Side-chain changes in a minibinder against a Clostridium DUF3168 protein

A phenylalanine on one of the target's strands marked the site, offering its backbone for hydrogen bonding to a strand of the binder. The target was a DUF3168 domain-containing protein from Clostridium, and the binder was an 88-residue miniprotein. All structures and binding effects here were computed estimates, which only experiments could confirm.

Target sequence: MQDNTEIFTILNAIASTEYQYPQSLVTASTNGQGVPADFFPVISYFDSNHNAMQYQDGKSIIEDIEYTVDVWERANPNTGELISIYSNVDKALRDNGYRRITFANLYETVTQINHYSMRYKKAFEET

Starting binder sequence: GPDGEPQIIRVEVWLEDGESRVIDFTIPPGKPSDADVAALVNQLPKDDLKARINVLDILITAAKRAGNPDLAARLKEEYERVKRELNR

Predicted structure:
């Protein structure tokens, strides 16, 4: 199985990054329950699909992996400052060969959180 | 429900032919009618099963985010139906 070291390294260079970060913790942070005002931005990722491809001439197997990448951003309630990183995330992934296949801002008006939900694909050679 | 108005979610999706589409979906605030579900499903990319799955995944996330588990469940049923069709 292709490990996720590359995508984690890319994402974690931008902001705090967790594998499959649960939405319930993001919701808790918006209610002021035990998280710092500077909790955001936060990145979550996971490998959501693996599509195996094989060469007929017996050469290496190529696997096209889909990743789900979530970015949550919210203005600091004490200072009003918004640190916006979703475009930097997208550029960093594209610069490393990840192709974006979906994008949506799932903005929640009550909590004022921008939830950028994105999916990417990249082909890897299995060795 | 009484806490929210319908939410419009703009989804950008890339098709198998390399082109992208931007689709605006209206997420109902409460328990969805059959008509609500049909309206969402009818907006999905036509004749591109992978794109349909990719958009459904975003809509399921949006429904869960909106606190609408009934809608999420209905969309998951369609997701599984399309996934079975893709794998035939």

The starting binder's first strand paired with target Ile101 and Phe103 through the backbones of Trp14 and Glu12. Its second helix lay across target Thr102 and Leu106, with Asp57 forming a salt bridge to target Arg119. Each round made one or two swaps in the best binder so far, called the template, and was compared with it.

Round 1 changed asparagine 54 to leucine and isoleucine 58 to valine, both in the second helix, and predicted affinity increased. Asn54 had only grazed the target, whereas leucine packed against target Ile101, Thr102 and Arg119, whose carbon-rich portions plausibly suited a nonpolar neighbor. The smaller Val58 gave up packing on target Thr102 and Ser117. The pair became the template, with the credit undivided.

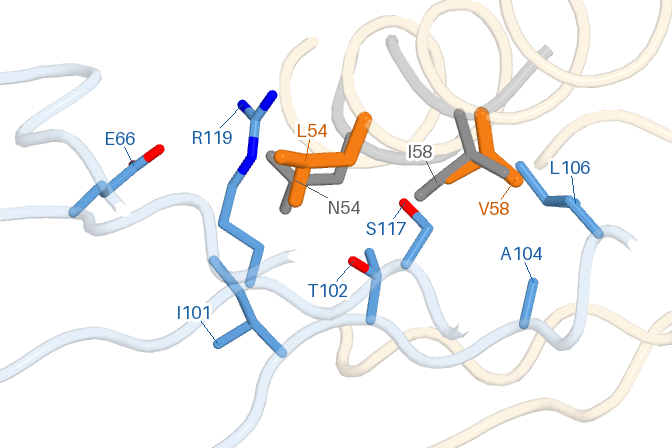
Asparagine 54 to leucine and isoleucine 58 to valine near target Ile101, Thr102 and Arg119, with old side chains gray, new ones orange and target residues blue. In every panel, a dashed line is a polar contact in that particular model; some don't hold up in repeat predictions, and the text doesn't count them.

In round 2, leucine 54 to valine reduced predicted binding. Valine still met target Thr102 and Arg119 but no longer Ile101, suggesting that leucine's extra reach mattered. Leu54 stayed.

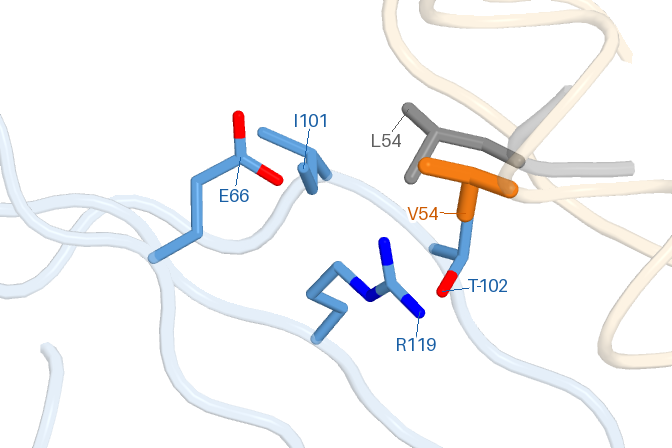
Leucine 54 to valine beside target Ile101, Thr102 and Arg119.

Round 3 swapped valine 13 to asparagine and tryptophan 14 to methionine in the first strand, for a large predicted loss. Asn13 traded packing on target Thr102 for a hydrogen bond to the Ile101 backbone. Met14 kept its contacts with Ile101 but lost Arg100, and binder Leu54 lost two partners. The new bond apparently could not repay the lost packing.

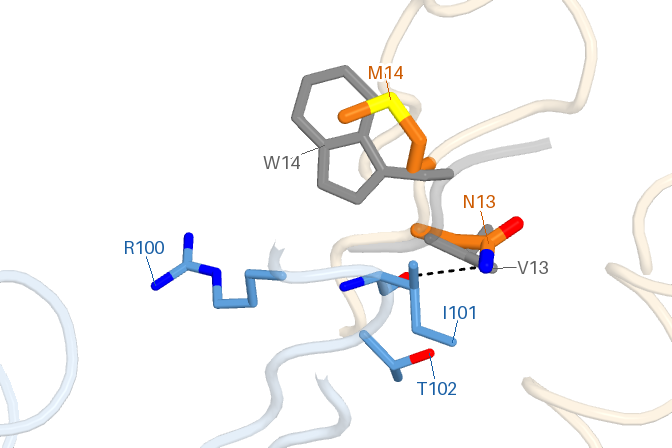
Valine 13 to asparagine and tryptophan 14 to methionine by target Arg100, Ile101 and Thr102.

With glutamate 12 to tyrosine and valine 58 to isoleucine in round 4, the modelled interaction got weaker. Tyr12 preserved the backbone bond and packing with target Phe103 but, being uncharged, lost the salt bridge to Arg100. Ile58 added packing on target Thr102 and Ala104, yet the pair was dropped.

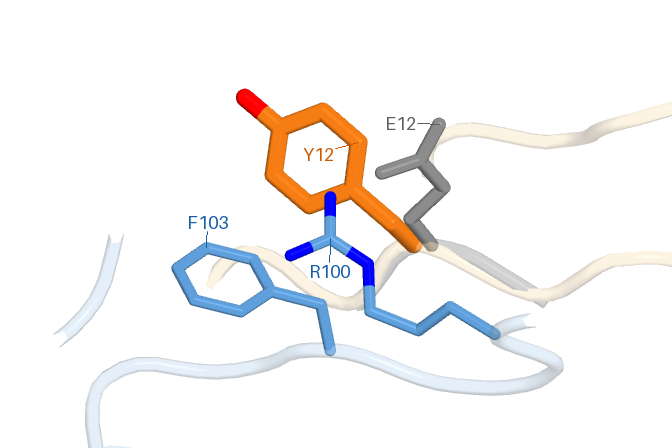
Glutamate 12 to tyrosine near target Arg100 and Phe103.

Round 5 combined glutamine 7 to methionine with leucine 54 to phenylalanine, and predicted affinity fell sharply. No reliable binding arrangement emerged. Methionine could not reproduce Gln7's side-chain hydrogen bond to the target's Tyr107 backbone, and a rigid ring may have fitted poorly at 54.

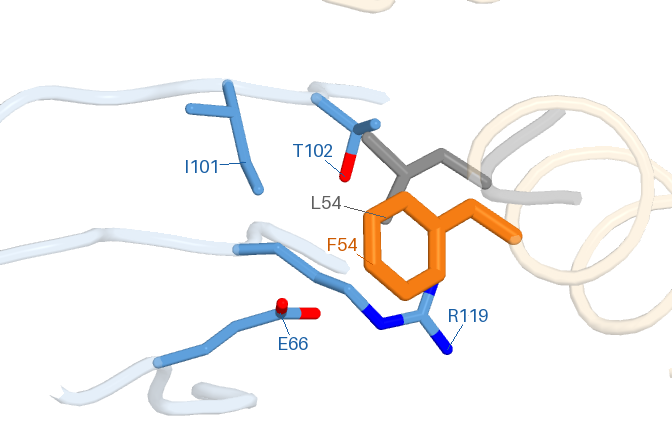
Leucine 54 to phenylalanine among target Ile101, Thr102 and Arg119.

Valine 11 to phenylalanine and arginine 65 to threonine, in round 6, were expected to reduce affinity greatly. Strand position 11 remained marginal to the interface. In the second helix, Arg65 had made a hydrogen bond to target Thr27 and a salt bridge to Glu108, and the short threonine replaced both with simple packing on Glu108.

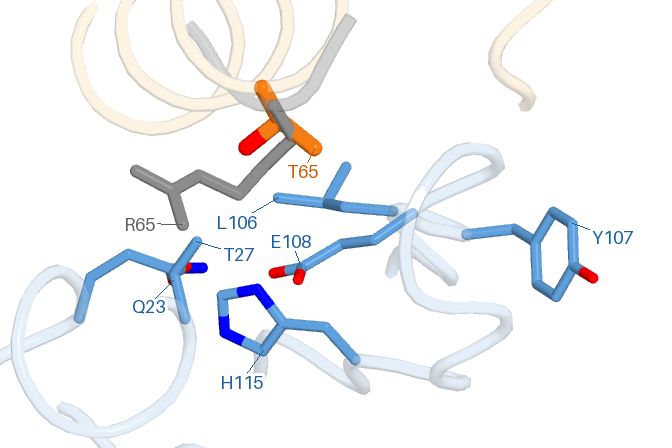
Arginine 65 to threonine near target Thr27 and Glu108.

Round 7 tried valine 11 to arginine with tryptophan 14 to tyrosine, and predicted binding was much reduced. The binder's placement was uncertain. Tyrosine offered less surface than the tryptophan that had covered target Arg100 and Ile101, while Arg11 added charge to the pairing strand, so either could have contributed.

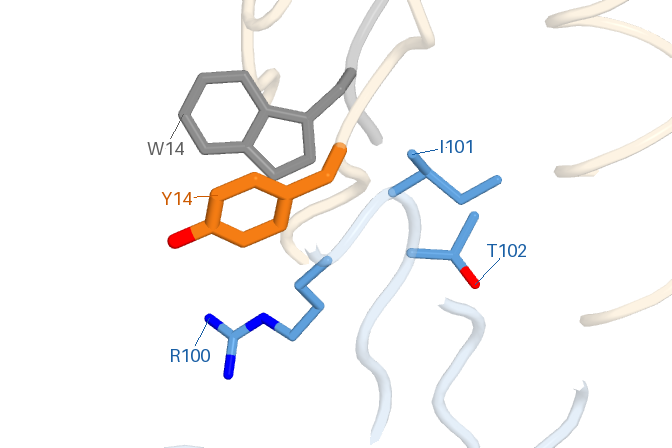
Tryptophan 14 to tyrosine, overlaid on the template's pose, with target Arg100 and Ile101.

In round 8, glutamate 12 to valine and leucine 54 to phenylalanine brought a large predicted loss. The model found no dependable pose. Valine removed the charge facing target Arg100, and Phe54 again displaced a well-packed leucine, though its own effect was never isolated.

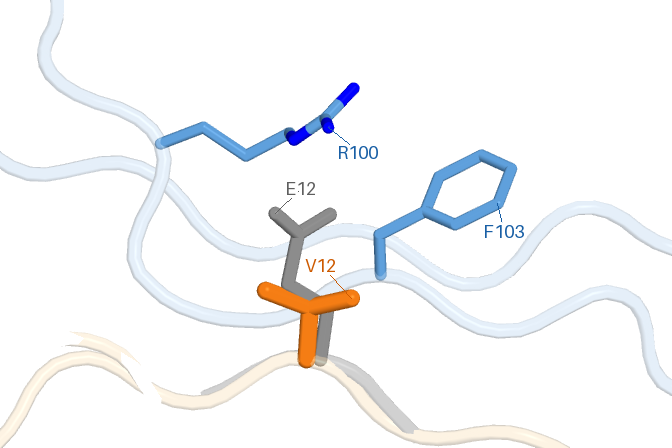
Glutamate 12 to valine, overlaid on the template's pose, with target Arg100 and Phe103.

Round 9 changed alanine 62 to serine and arginine 65 to tyrosine, and predicted affinity decreased. Helix position 62 only brushed target Leu106 with either residue. Tyr65 lay against target Gln23, Glu108 and His115, which may not have compensated for arginine's two polar links.

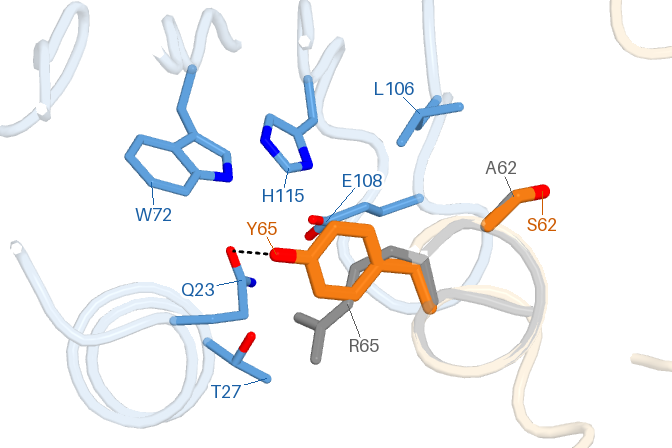
Arginine 65 to tyrosine and alanine 62 to serine near target Gln23, Leu106, Glu108 and His115.

After valine 11 to lysine and arginine 65 to glutamine in round 10, the modelled interaction became far weaker. The complex was too uncertain for new contacts to be read. Neutral glutamine could not keep the salt bridge to target Glu108, and lysine replaced a residue well suited to strands.

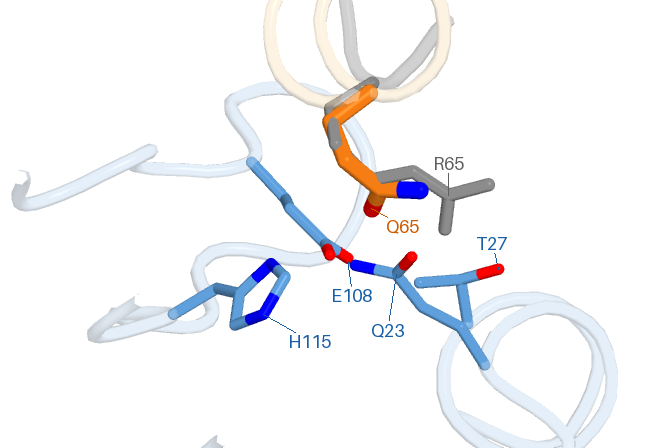
Arginine 65 to glutamine, overlaid on the template's pose, with target Thr27 and Glu108.

Round 11 tested glutamate 12 to methionine alone and gave a large predicted loss. Methionine could not pair with the charge of target Arg100, but with no trustworthy pose the contacts could not explain so steep a drop.

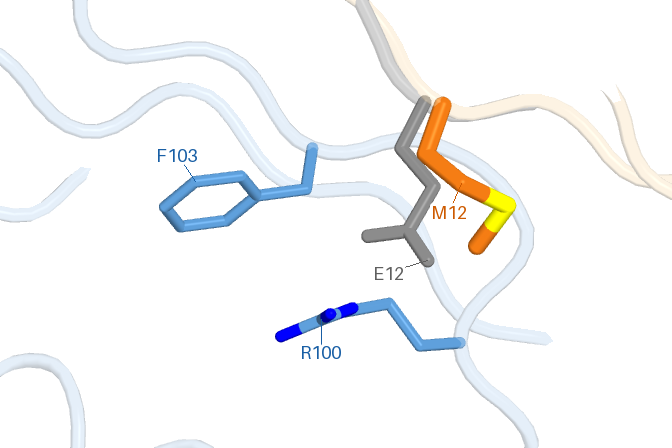
Glutamate 12 to methionine, overlaid on the template's pose, with target Arg100 and Phe103.

Isoleucine 9 to methionine and glutamate 12 to tyrosine followed in round 12, and predicted binding was strongly reduced. The binder had no clear placement. Ile9 had packed on target Leu106, so two contact points on the first strand had been altered at once.

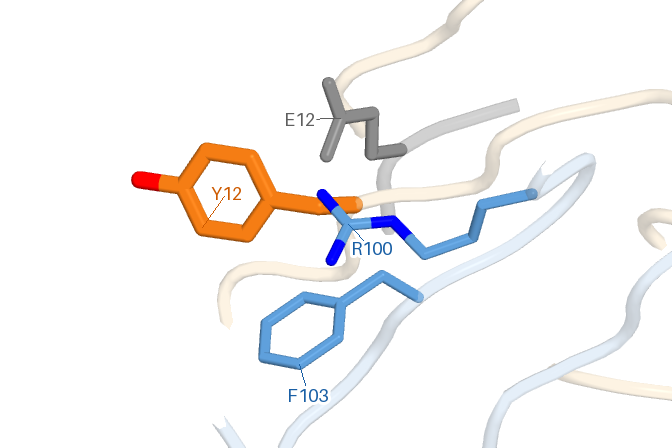
Glutamate 12 to tyrosine, overlaid on the template's pose, with target Arg100 and Phe103.

Round 13 paired glutamate 12 to methionine with valine 13 to threonine, and predicted affinity again dropped steeply. The pose was unreliable. Threonine put a hydroxyl where valine had packed on target Thr102, but Met12 alone had already produced a loss of this order.

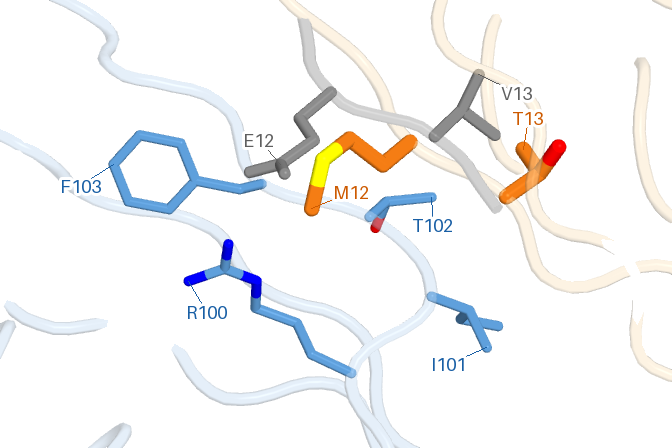
Glutamate 12 to methionine and valine 13 to threonine along target Arg100 to Phe103.

In round 14, arginine 65 to phenylalanine produced a predicted gain. Arginine's links to target Thr27 and Glu108 gave way to ring packing against Tyr21, Val26, Ser29, Trp72, Glu108 and His115, and binder Ala62 regained its packing on Leu106. Burying a nonpolar ring in this partly aromatic pocket probably outweighed the polar bonds. The swap entered the template.

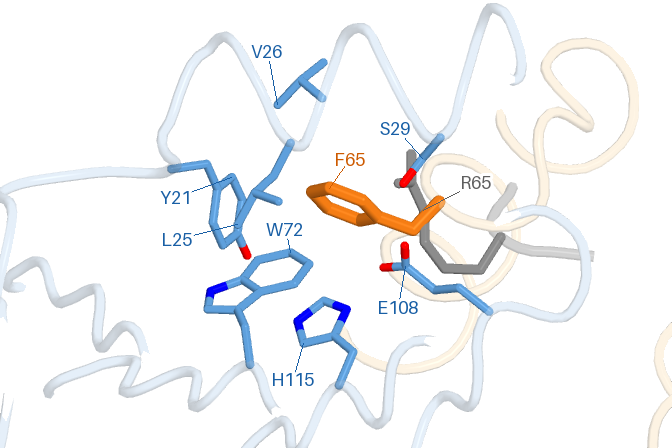
Arginine 65 to phenylalanine among target Tyr21, Val26, Trp72 and His115.

Round 15 swapped valine 13 to isoleucine and valine 82 to alanine, and predicted binding improved. Ile13 kept the packing on target Thr102 with a slightly larger side chain, and neighboring Trp14 gained contact with target Phe103. Position 82, in the third helix, had no consistent target contact. Both swaps were carried forward, although their separate effects were unknown.

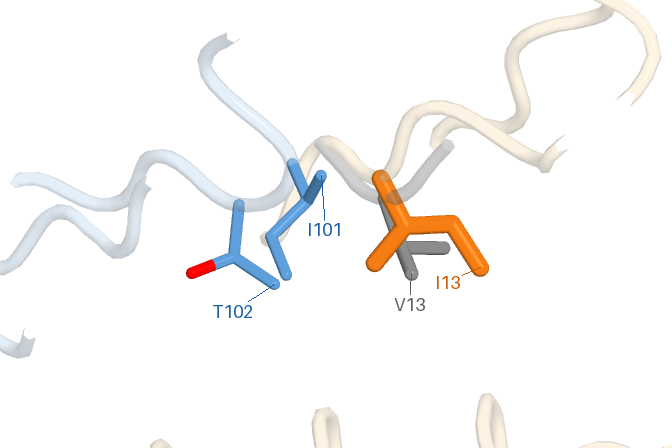
Valine 13 to isoleucine beside target Ile101 and Thr102.

Glutamate 12 to isoleucine, in round 16, left predicted binding essentially unchanged. In this template Glu12 no longer formed a salt bridge with target Arg100, and isoleucine preserved both the backbone bond and the packing with Phe103. The charge thus seemed dispensable here, but Glu12 was retained.

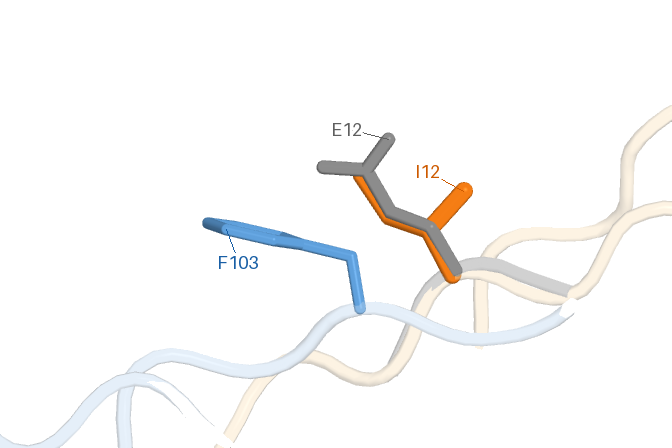
Glutamate 12 to isoleucine against target Phe103.

Round 17 changed phenylalanine 65 to serine, and the modelled interaction weakened. Serine hydrogen-bonded to target Glu108 and His115 but gave up the ring's broad packing, including that on Leu25, Val26 and Trp72. Binder Leu54 also lost target Ile101, while Val58 gained Thr102. Filling the pocket appeared to matter more than the new bonds.

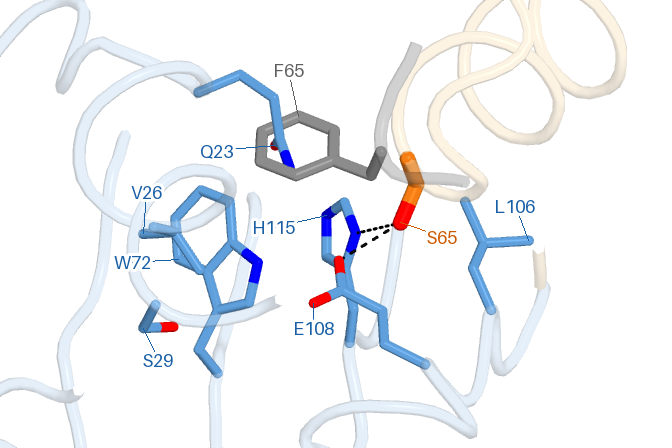
Phenylalanine 65 to serine near target Val26, Trp72, Glu108 and His115.

Round 18 made threonine 61 to serine and phenylalanine 65 to tyrosine, with a large predicted loss. Lacking threonine's methyl group, Ser61 hardly reached target Leu106, and binder Ala62 lost that contact too. Tyr65 packed only on target Leu106 and His115. As in round 9, it missed the deeper pocket, perhaps because its hydroxyl was hard to bury.

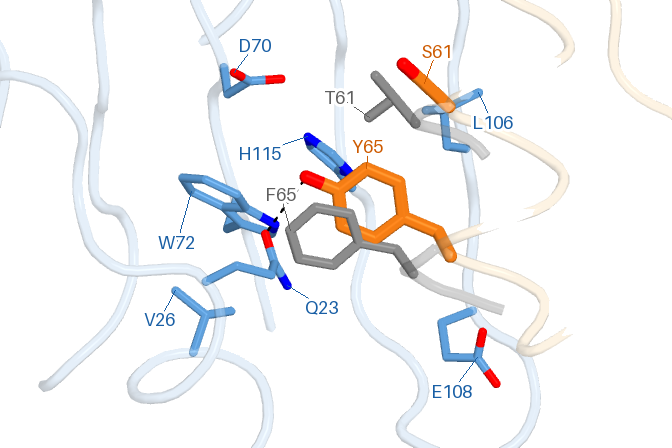
Phenylalanine 65 to tyrosine and threonine 61 to serine near target Trp72, Leu106 and His115.

The best design was therefore the template from round 15, carrying Ile13, Leu54, Val58, Phe65 and Ala82. Its modelled interface was confident, and its predicted binding was far better than that of the starting binder.

Final binder sequence: GPDGEPQIIRVEIWLEDGESRVIDFTIPPGKPSDADVAALVNQLPKDDLKARILVLDVLITAAKFAGNPDLAARLKEEYERAKRELNR

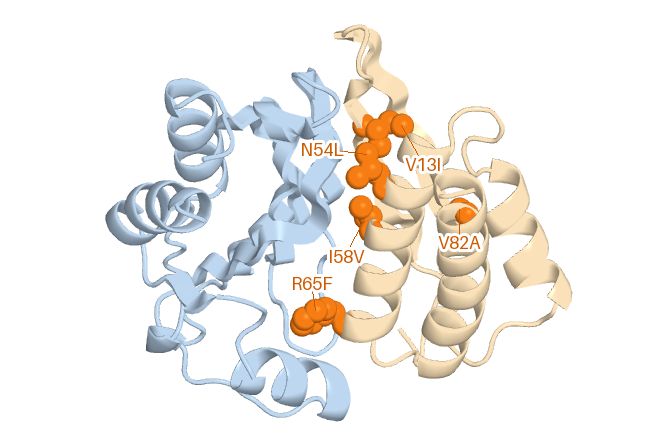
The final complex, with the target pale blue, the binder pale orange and side chains differing from the start as orange spheres.

Overall, the predictions favored a binder strand paired with the target's Ile101 and Phe103 backbone and backed by nonpolar packing. That meant tryptophan at 14 over target Arg100 to Phe103, a branched hydrophobic residue at 13 on Thr102, and glutamate or, in the final setting, isoleucine at 12. On the helix, they favored leucine over the shorter valine at 54, and phenylalanine at 65 in the pocket lined by target Tyr21, Leu25, Val26, Trp72 and His115. Binder Ile9, Thr61 and Ala62 covered target Leu106, while Gln7 bonded to the Tyr107 backbone and Glu16 and Asp57 formed salt bridges with Lys121 and Arg119.

The predictions argued against methionine at 12 and serine at 65. Phenylalanine at 54, tyrosine at 12 or 65, polar residues at 13, smaller residues at 14 and larger ones at 11 also fared poorly, though each was tested only alongside another swap.